# Reading a nanobody interface on a flavin reductase

The surface this nanobody covers belongs to a flavin reductase from Micromonospora, or possibly one domain of it. It is mostly loop with some helix, and it mixes nonpolar side chains with polar and charged ones. All structures and binding outcomes here come from computation, and none has been measured.

Target sequence: MSRRPRPHQPMRPAWLCRNCAAPWPCAPAQLHLATEFYGHSVALAFYLAANMQDAVHDLYSLGVHPDPRALHARFLGWLSLTRRPHRYDVR

Starting nanobody: QVQLQESGGGLVQAGGSLRLSCAASGTIRRINIMGWYRQAPGKERELVAGINDNGIPFYADSVKGRFTISRDNAKNTVYLQMNSLKPEDTAVYYCAVGESKDDNYPVEDVYWGQGTQVTVSS

Predicted starting complex, target first:
Amino acid sequence: MSRRPRPHQPMRPAWLCRNCAAPWPCAPAQLHLATEFYGHSVALAFYLAANMQDAVHDLYSLGVHPDPRALHARFLGWLSLTRRPHRYDVR
Amino acid sequence: QVQLQESGGGLVQAGGSLRLSCAASGTIRRINIMGWYRQAPGKERELVAGINDNGIPFYADSVKGRFTISRDNAKNTVYLQMNSLKPEDTAVYYCAVGESKDDNYPVEDVYWGQGTQVTVSS
Repeated sequence: MSRRPRPHQPMRPAWLCRNCAAPWPCAPAQLHLATEFYGHSVALAFYLAANMQDAVHDLYSLGVHPDPRALHARFLGWLSLTRRPHRYDVR
Repeated sequence: QVQLQESGGGLVQAGGSLRLSCAASGTIRRINIMGWYRQAPGKERELVAGINDNGIPFYADSVKGRFTISRDNAKNTVYLQMNSLKPEDTAVYYCAVGESKDDNYPVEDVYWGQGTQVTVSS
């Protein structure tokens, strides 16, 4: 029963969610990805980095120049939330 | 916060045209993107077209060449000209507005209209 299109996929070149219009990865997409890549956080990080690279190219073609720090936070910054609970002393 | 008023839907024969409008009002910070999504019975909502605050449009492949999006920034209004309509275009069309404190992506908040029905008979 596998289906090709999963919900909450990105719409290129704008990289908005096809379903909810939030910047991809939207919260539902993050949950789906964390579930799919459970126990495989390095693979998830590489997957998201590749998507971020594609997003840079696409957004430039739209005439926008995203702040690299904001783009990194958008694509990769949420990955710390897929681990065990944060601790004040985790440094 | 942002209220959206859609208009322009209706019943049309295949090959016909319709023009949708969506006006944004209320407490508006910065509108980075305006666009249209649609939802057909039994399907998920899907992007149709969007336009950023620089006036650069983007389209779903299924509507490219047939639909044209435009915006009037002075009126905070987005338009969708739909030509060469097909029965497959039958759906409720929702206006979507993205706000952010940035002038570019990403969008921080998304607002939705209540939807307008478009029905294309064969």

Numbering runs sequentially along each chain and follows no antibody scheme. Every substitution is in the binder, and each variant is built on and compared with the baseline, the best design so far. The starting design is our first baseline, and it has no reliably predicted binding position.

## 1. Y59L

Does Y59L, in CDR2, reduce the predicted affinity for the target?

Result: Yes, it reduces it. Leucine replaces an aromatic ring with a smaller aliphatic group, but neither design docks convincingly, so no contact explains the loss.

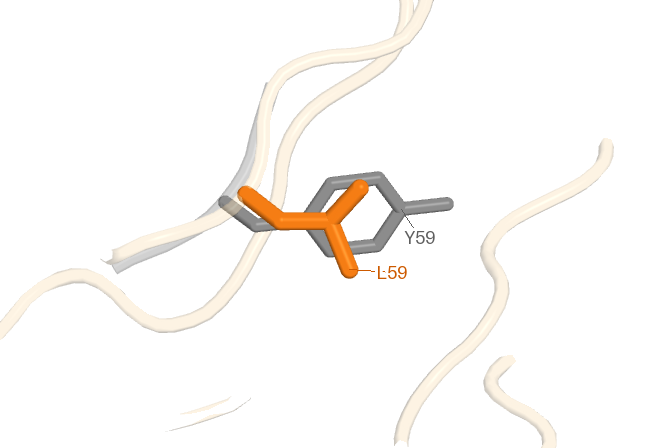
Y59L, with no target residue near enough to draw; close-ups show old side chains in gray, new ones in orange and target residues in blue. The close-ups each come from a single predicted structure, whose polar contacts are dashed; the description keeps to bonds found in a majority of the models.

## 2. D109R

After D109R, in CDR3, does modelled binding go down?

Result: Yes, it goes down. The charge flips from negative to positive, but with no settled complex before or after, we cannot say what either residue faces.

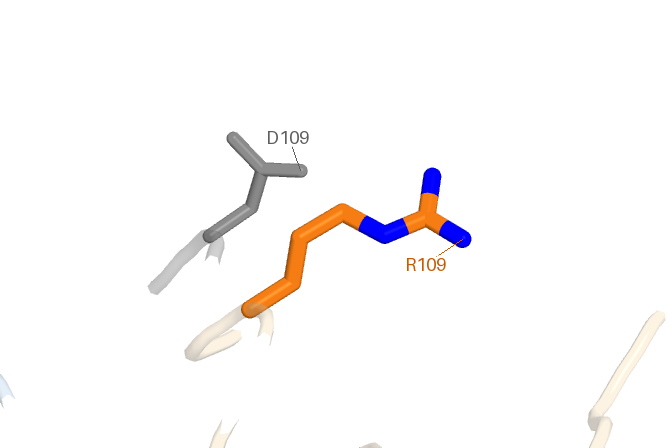
D109R, with no target residue within drawing distance.

## 3. Y105E

Which way does predicted binding move with Y105E, in CDR3?

Result: Downward. An acid replaces an aromatic ring, and the binder's placement remains too uncertain to offer a reason. The starting design stays the baseline.

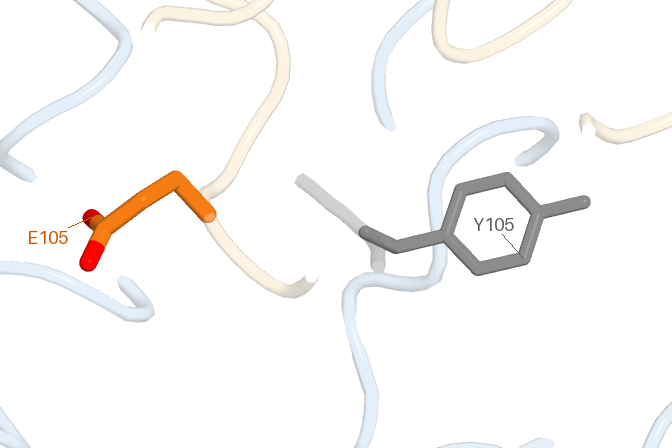
Y105E, with the old binder laid onto the new pose and no target residue close enough to show.

## 4. N52F + D103P + P106V

Does N52F + D103P + P106V, spanning CDR2 and CDR3, improve the computed affinity?

Result: Yes, it improves, and this variant becomes the baseline. A credible complex appears, with F52 resting against the target's A14 and L62, and V106 against its V64. P103 makes no lasting contact. Nonpolar side chains plausibly suit this greasy patch, but the three substitutions share the credit.

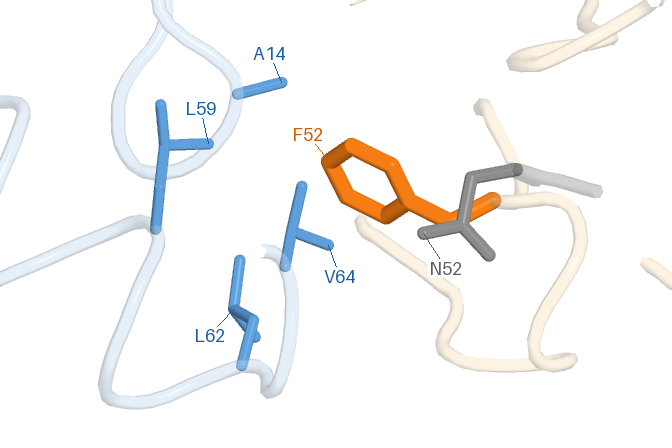
N52F beside target residues A14, L59, L62 and V64.

## 5. I33V

Does I33V, in CDR1, lower the expected affinity?

Result: No, it stays about the same, and the baseline keeps I33. Isoleucine touches the target's L16, while valine, one carbon shorter, no longer does so consistently. That contact seems to matter little here.

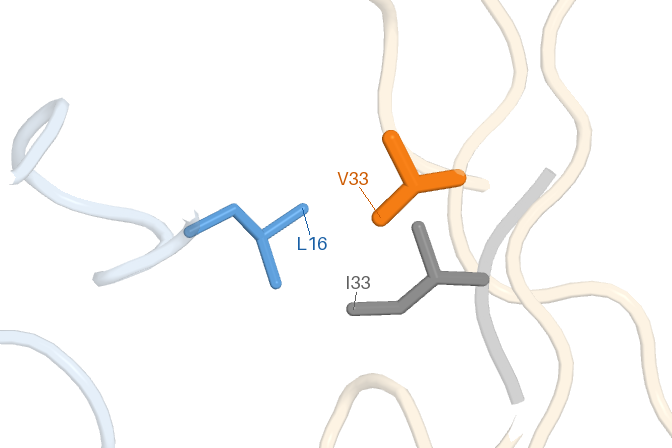
I33V beside target residue L16.

## 6. I56R + G98L + N104S

With I56R in CDR2 and G98L + N104S in CDR3, does predicted binding fall?

Result: No, it rises, and all three carry forward. R56 keeps isoleucine's contact with the target's L62. L98 reaches the target's L16 and A21, where glycine had no stable contact. N104 lay against the target's D67, whereas S104 meets A70 and forms a backbone hydrogen bond to R74.

Elsewhere, the binder's F58 gains contact with L16 and its Y105 with V64. Broader nonpolar packing is a reasonable explanation, though no substitution is isolated.

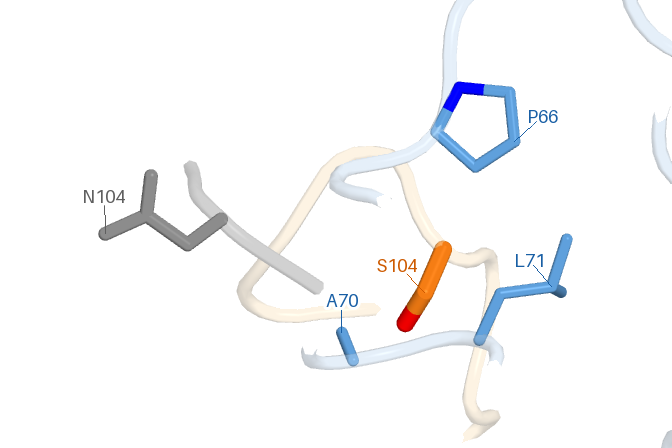
N104S near target residues P66, A70 and L71, with the old binder laid onto the new pose.

## 7. I33L

In which direction does I33L, in CDR1, move modelled binding?

Result: Downward, so I33 stays. Both isomers lie against the target's L16, but the binder's framework residue L47 loses contact with the target's R18. Isoleucine and the tolerated valine both branch next to the backbone; leucine branches farther out and may shift how the binder sits.

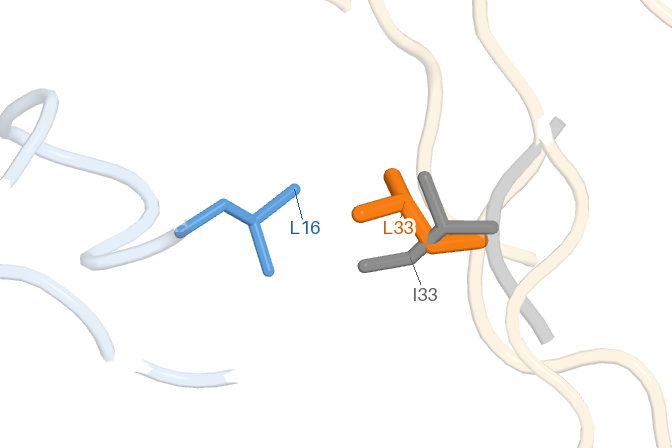
I33L next to target residue L16.

## 8. N54D

Does N54D, in CDR2, improve the predicted affinity?

Result: No, it drops sharply. N54 hydrogen-bonds to the backbone of the target's L62, and with aspartate no dependable complex remains. The two are similar in shape, but aspartate is charged and lacks the amide NH₂. We can infer that this spot wants a hydrogen-bond donor for a backbone carbonyl.

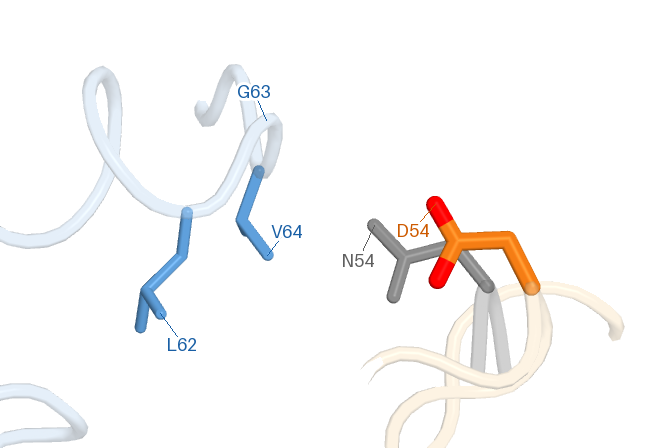
N54D beside target residues L62, G63 and V64.

## 9. I33N + F52S + N54K

Does I33N + F52S + N54K, across CDR1 and CDR2, reduce the computed affinity?

Result: Yes, greatly, and the binder no longer docks reliably. In the baseline, I33 meets the target's L16, F52 covers A14, L62 and V64, and N54 bonds to the L62 backbone. Smaller polar residues probably cannot replace that packing, nor a long lysine the short amide, but we cannot divide the blame.

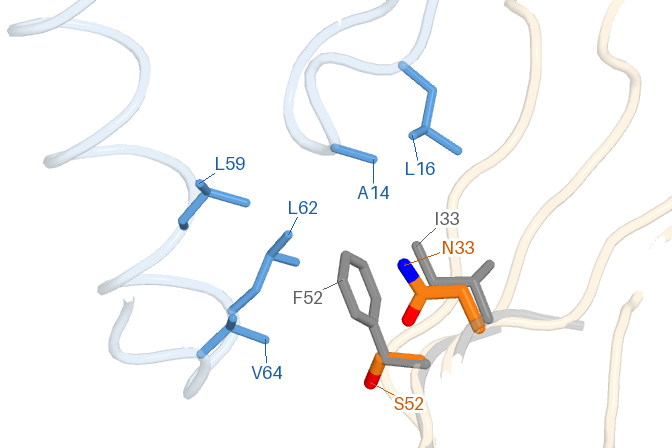
I33N and F52S with target residues A14, L16, L59, L62 and V64.

## 10. F52L + N54V + P103M

After F52L + N54V in CDR2 and P103M in CDR3, does expected binding decline?

Result: Yes, steeply, leaving no clear binding position. Leucine offers less surface than F52 to the target's A14, L62 and V64, and valine's side chain cannot make N54's hydrogen bond. P103 only grazes the target's V64, H65 and P66. Losing N54 could be enough, so leucine at 52 is not judged on its own.

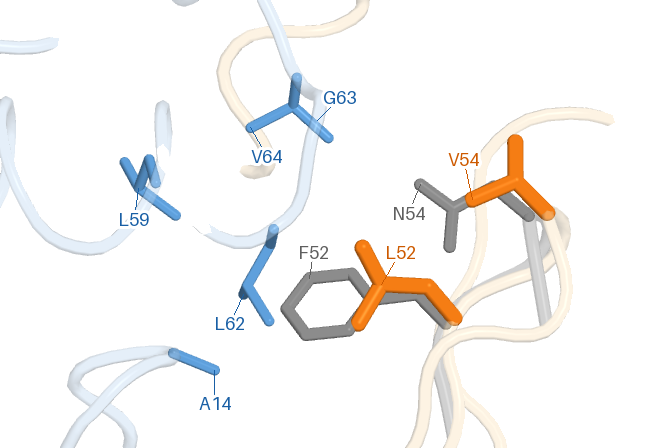
F52L and N54V with target residues A14, L59, L62, G63 and V64.

## 11. F58L + P103A + V107L

Where does predicted binding go with F58L in CDR2 and P103A + V107L in CDR3?

Result: Far downward, and the placement becomes uncertain. The baseline's F58 spreads over the target's M11, A14 and L16, its V107 sits against P23, and its P103 only skims the surface. All the replacements are nonpolar, which suggests that shape or loop stiffness matters as well as greasiness.

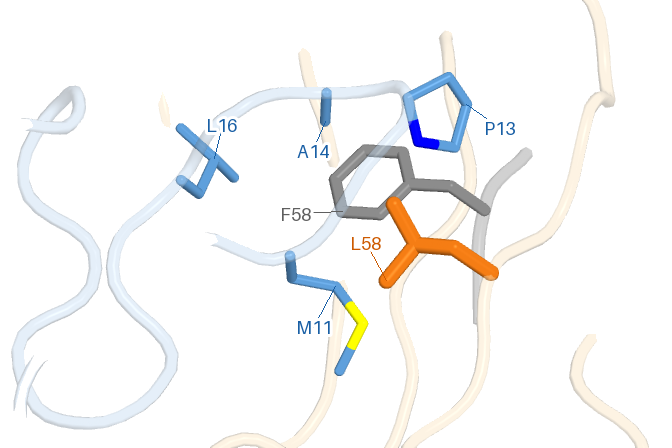
F58L among target residues M11, P13, A14 and L16.

## 12. F58L + Y105N + V106R

Does F58L in CDR2, joined by Y105N + V106R in CDR3, improve the modelled affinity?

Result: No, it falls heavily, again without a convincing complex. Along with the ring at 58 goes that of Y105, which lay on the target's V64. V106 brushed the target's P23 and R74, and arginine there might repel R74. F58L appears in two large losses, which casts suspicion on it, but never alone.

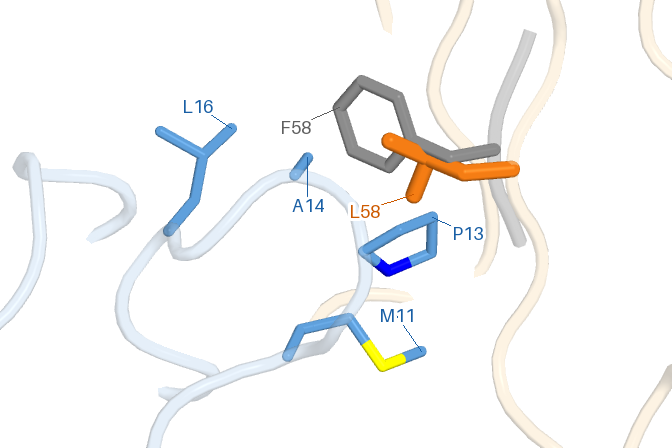
F58L with target residues M11, P13, A14 and L16.

## 13. F52Y + Y59W + S104E

Does F52Y + Y59W in CDR2, with S104E in CDR3, weaken predicted binding?

Result: Yes, it weakens it. Y52 keeps the target's L62 and V64 but loses A14. W59, like tyrosine, scarcely reaches the target's M11. E104 gives up serine's contacts with the target's A70 and R74 and brings a negative charge near D67. Repulsion, poorer packing or both could be responsible.

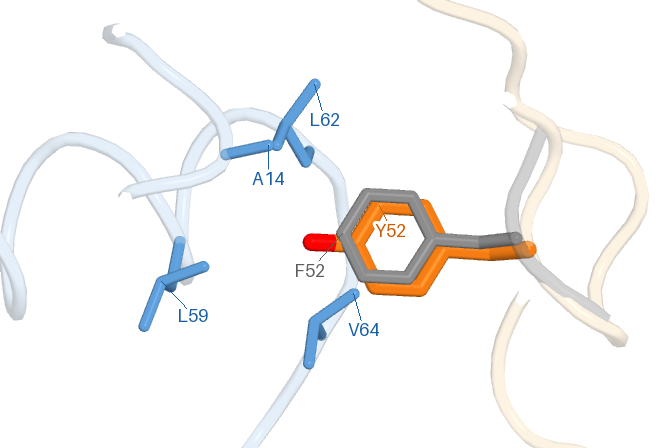
F52Y beside target residues A14, L59, L62 and V64.

## 14. R56K + S104D + V107F

After R56K in CDR2 and S104D + V107F in CDR3, does computed binding go down?

Result: No, it stays roughly level, and the baseline stands. K56 lies on the target's L62 as arginine does. D104 only grazes the target's A70 and lacks the bond to R74, while F107 loses valine's hold on P23. These contacts seem dispensable, unless opposing effects cancel. An acid at 104 is therefore not always costly, perhaps because aspartate reaches less far than glutamate.

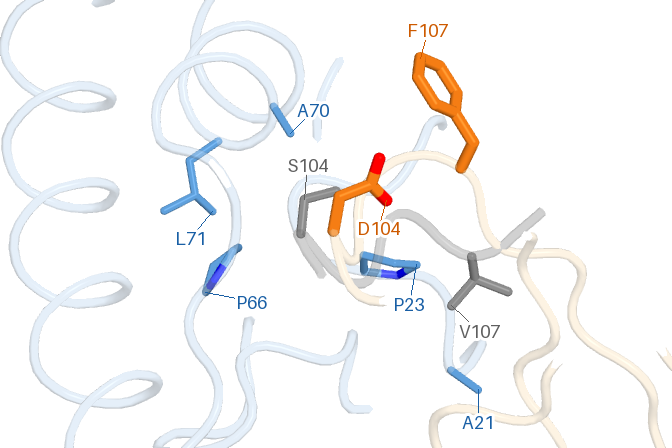
S104D and V107F with target residues A21, P23, P66, A70 and L71.

## 15. K101P

Which way does K101P, in CDR3, move predicted binding?

Result: Strongly upward, making this variant the baseline. Neither lysine nor proline holds a contact with the target, but their neighbors rearrange. The binder's S104 forms a backbone-to-backbone hydrogen bond with the target's D67, Y105 moves from V64 to A70, and V106 settles on P66. Proline restricts the backbone and may favor a loop shape that fits this surface.

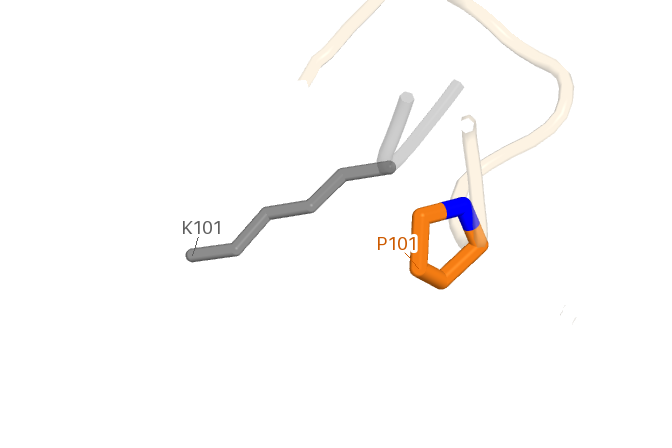
K101P, with no target residue near enough to draw.

## 16. E108A

Does E108A, in CDR3, improve the expected affinity?

Result: No, it drops, so E108 stays. Glutamate forms a salt bridge with the target's R91, while alanine touches P23 instead. The binder's L98 gains contact with P23, P103 with P66, and S104 with A70, but the S104 bond to D67 disappears, as do Y105 on A70 and V106 on P66. The salt bridge may help hold CDR3 in register.

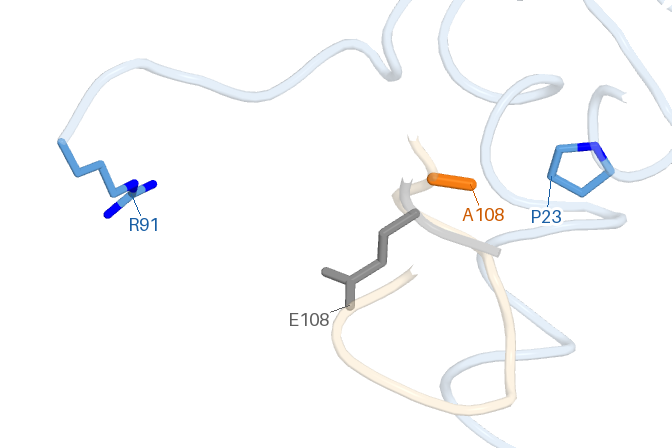
E108A with target residues P23 and R91.

## What this target wants from a binder

The best design is variant 15, carrying N52F + I56R + G98L + K101P + D103P + N104S + P106V. It is predicted to bind far better than the start, with moderate confidence in the interface.

Final nanobody: QVQLQESGGGLVQAGGSLRLSCAASGTIRRINIMGWYRQAPGKERELVAGIFDNGRPFYADSVKGRFTISRDNAKNTVYLQMNSLKPEDTAVYYCAVLESPDPSYVVEDVYWGQGTQVTVSS

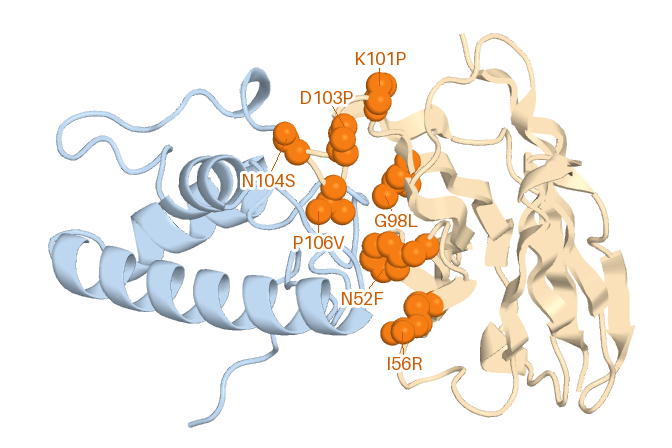
The final complex, with the target in pale blue, the binder in pale orange and side chains that differ from the start as orange spheres.

The predictions favor nonpolar cover for the target's A14, L16, L62 and V64, supplied by the binder's F52 and F58 rings, with I33 and L98 alongside. They favor asparagine at 54 for the L62 backbone. At 56, arginine lies on L62 and bonds to the S61 backbone, and lysine seems tolerable.

In CDR3, they favor proline at 101, apparently for loop shape, and glutamate at 108 opposite the target's R91. Between them, the binder's small S104 bonds to the D67 backbone, while Y105, V106 and V107 rest on A70, P66 and P23. Framework residues Y37, R45, L47 and W112 hold the target's C17 to A21 loop through packing and backbone hydrogen bonds, though no variant tests them.

The clearest things to avoid, by these predictions, are aspartate at 54, leucine at 33 and alanine at 108. Shrinking the rings at 52 or 58, or placing glutamate at 104 near the target's D67, also looks unfavorable, but that evidence comes only from combined substitutions.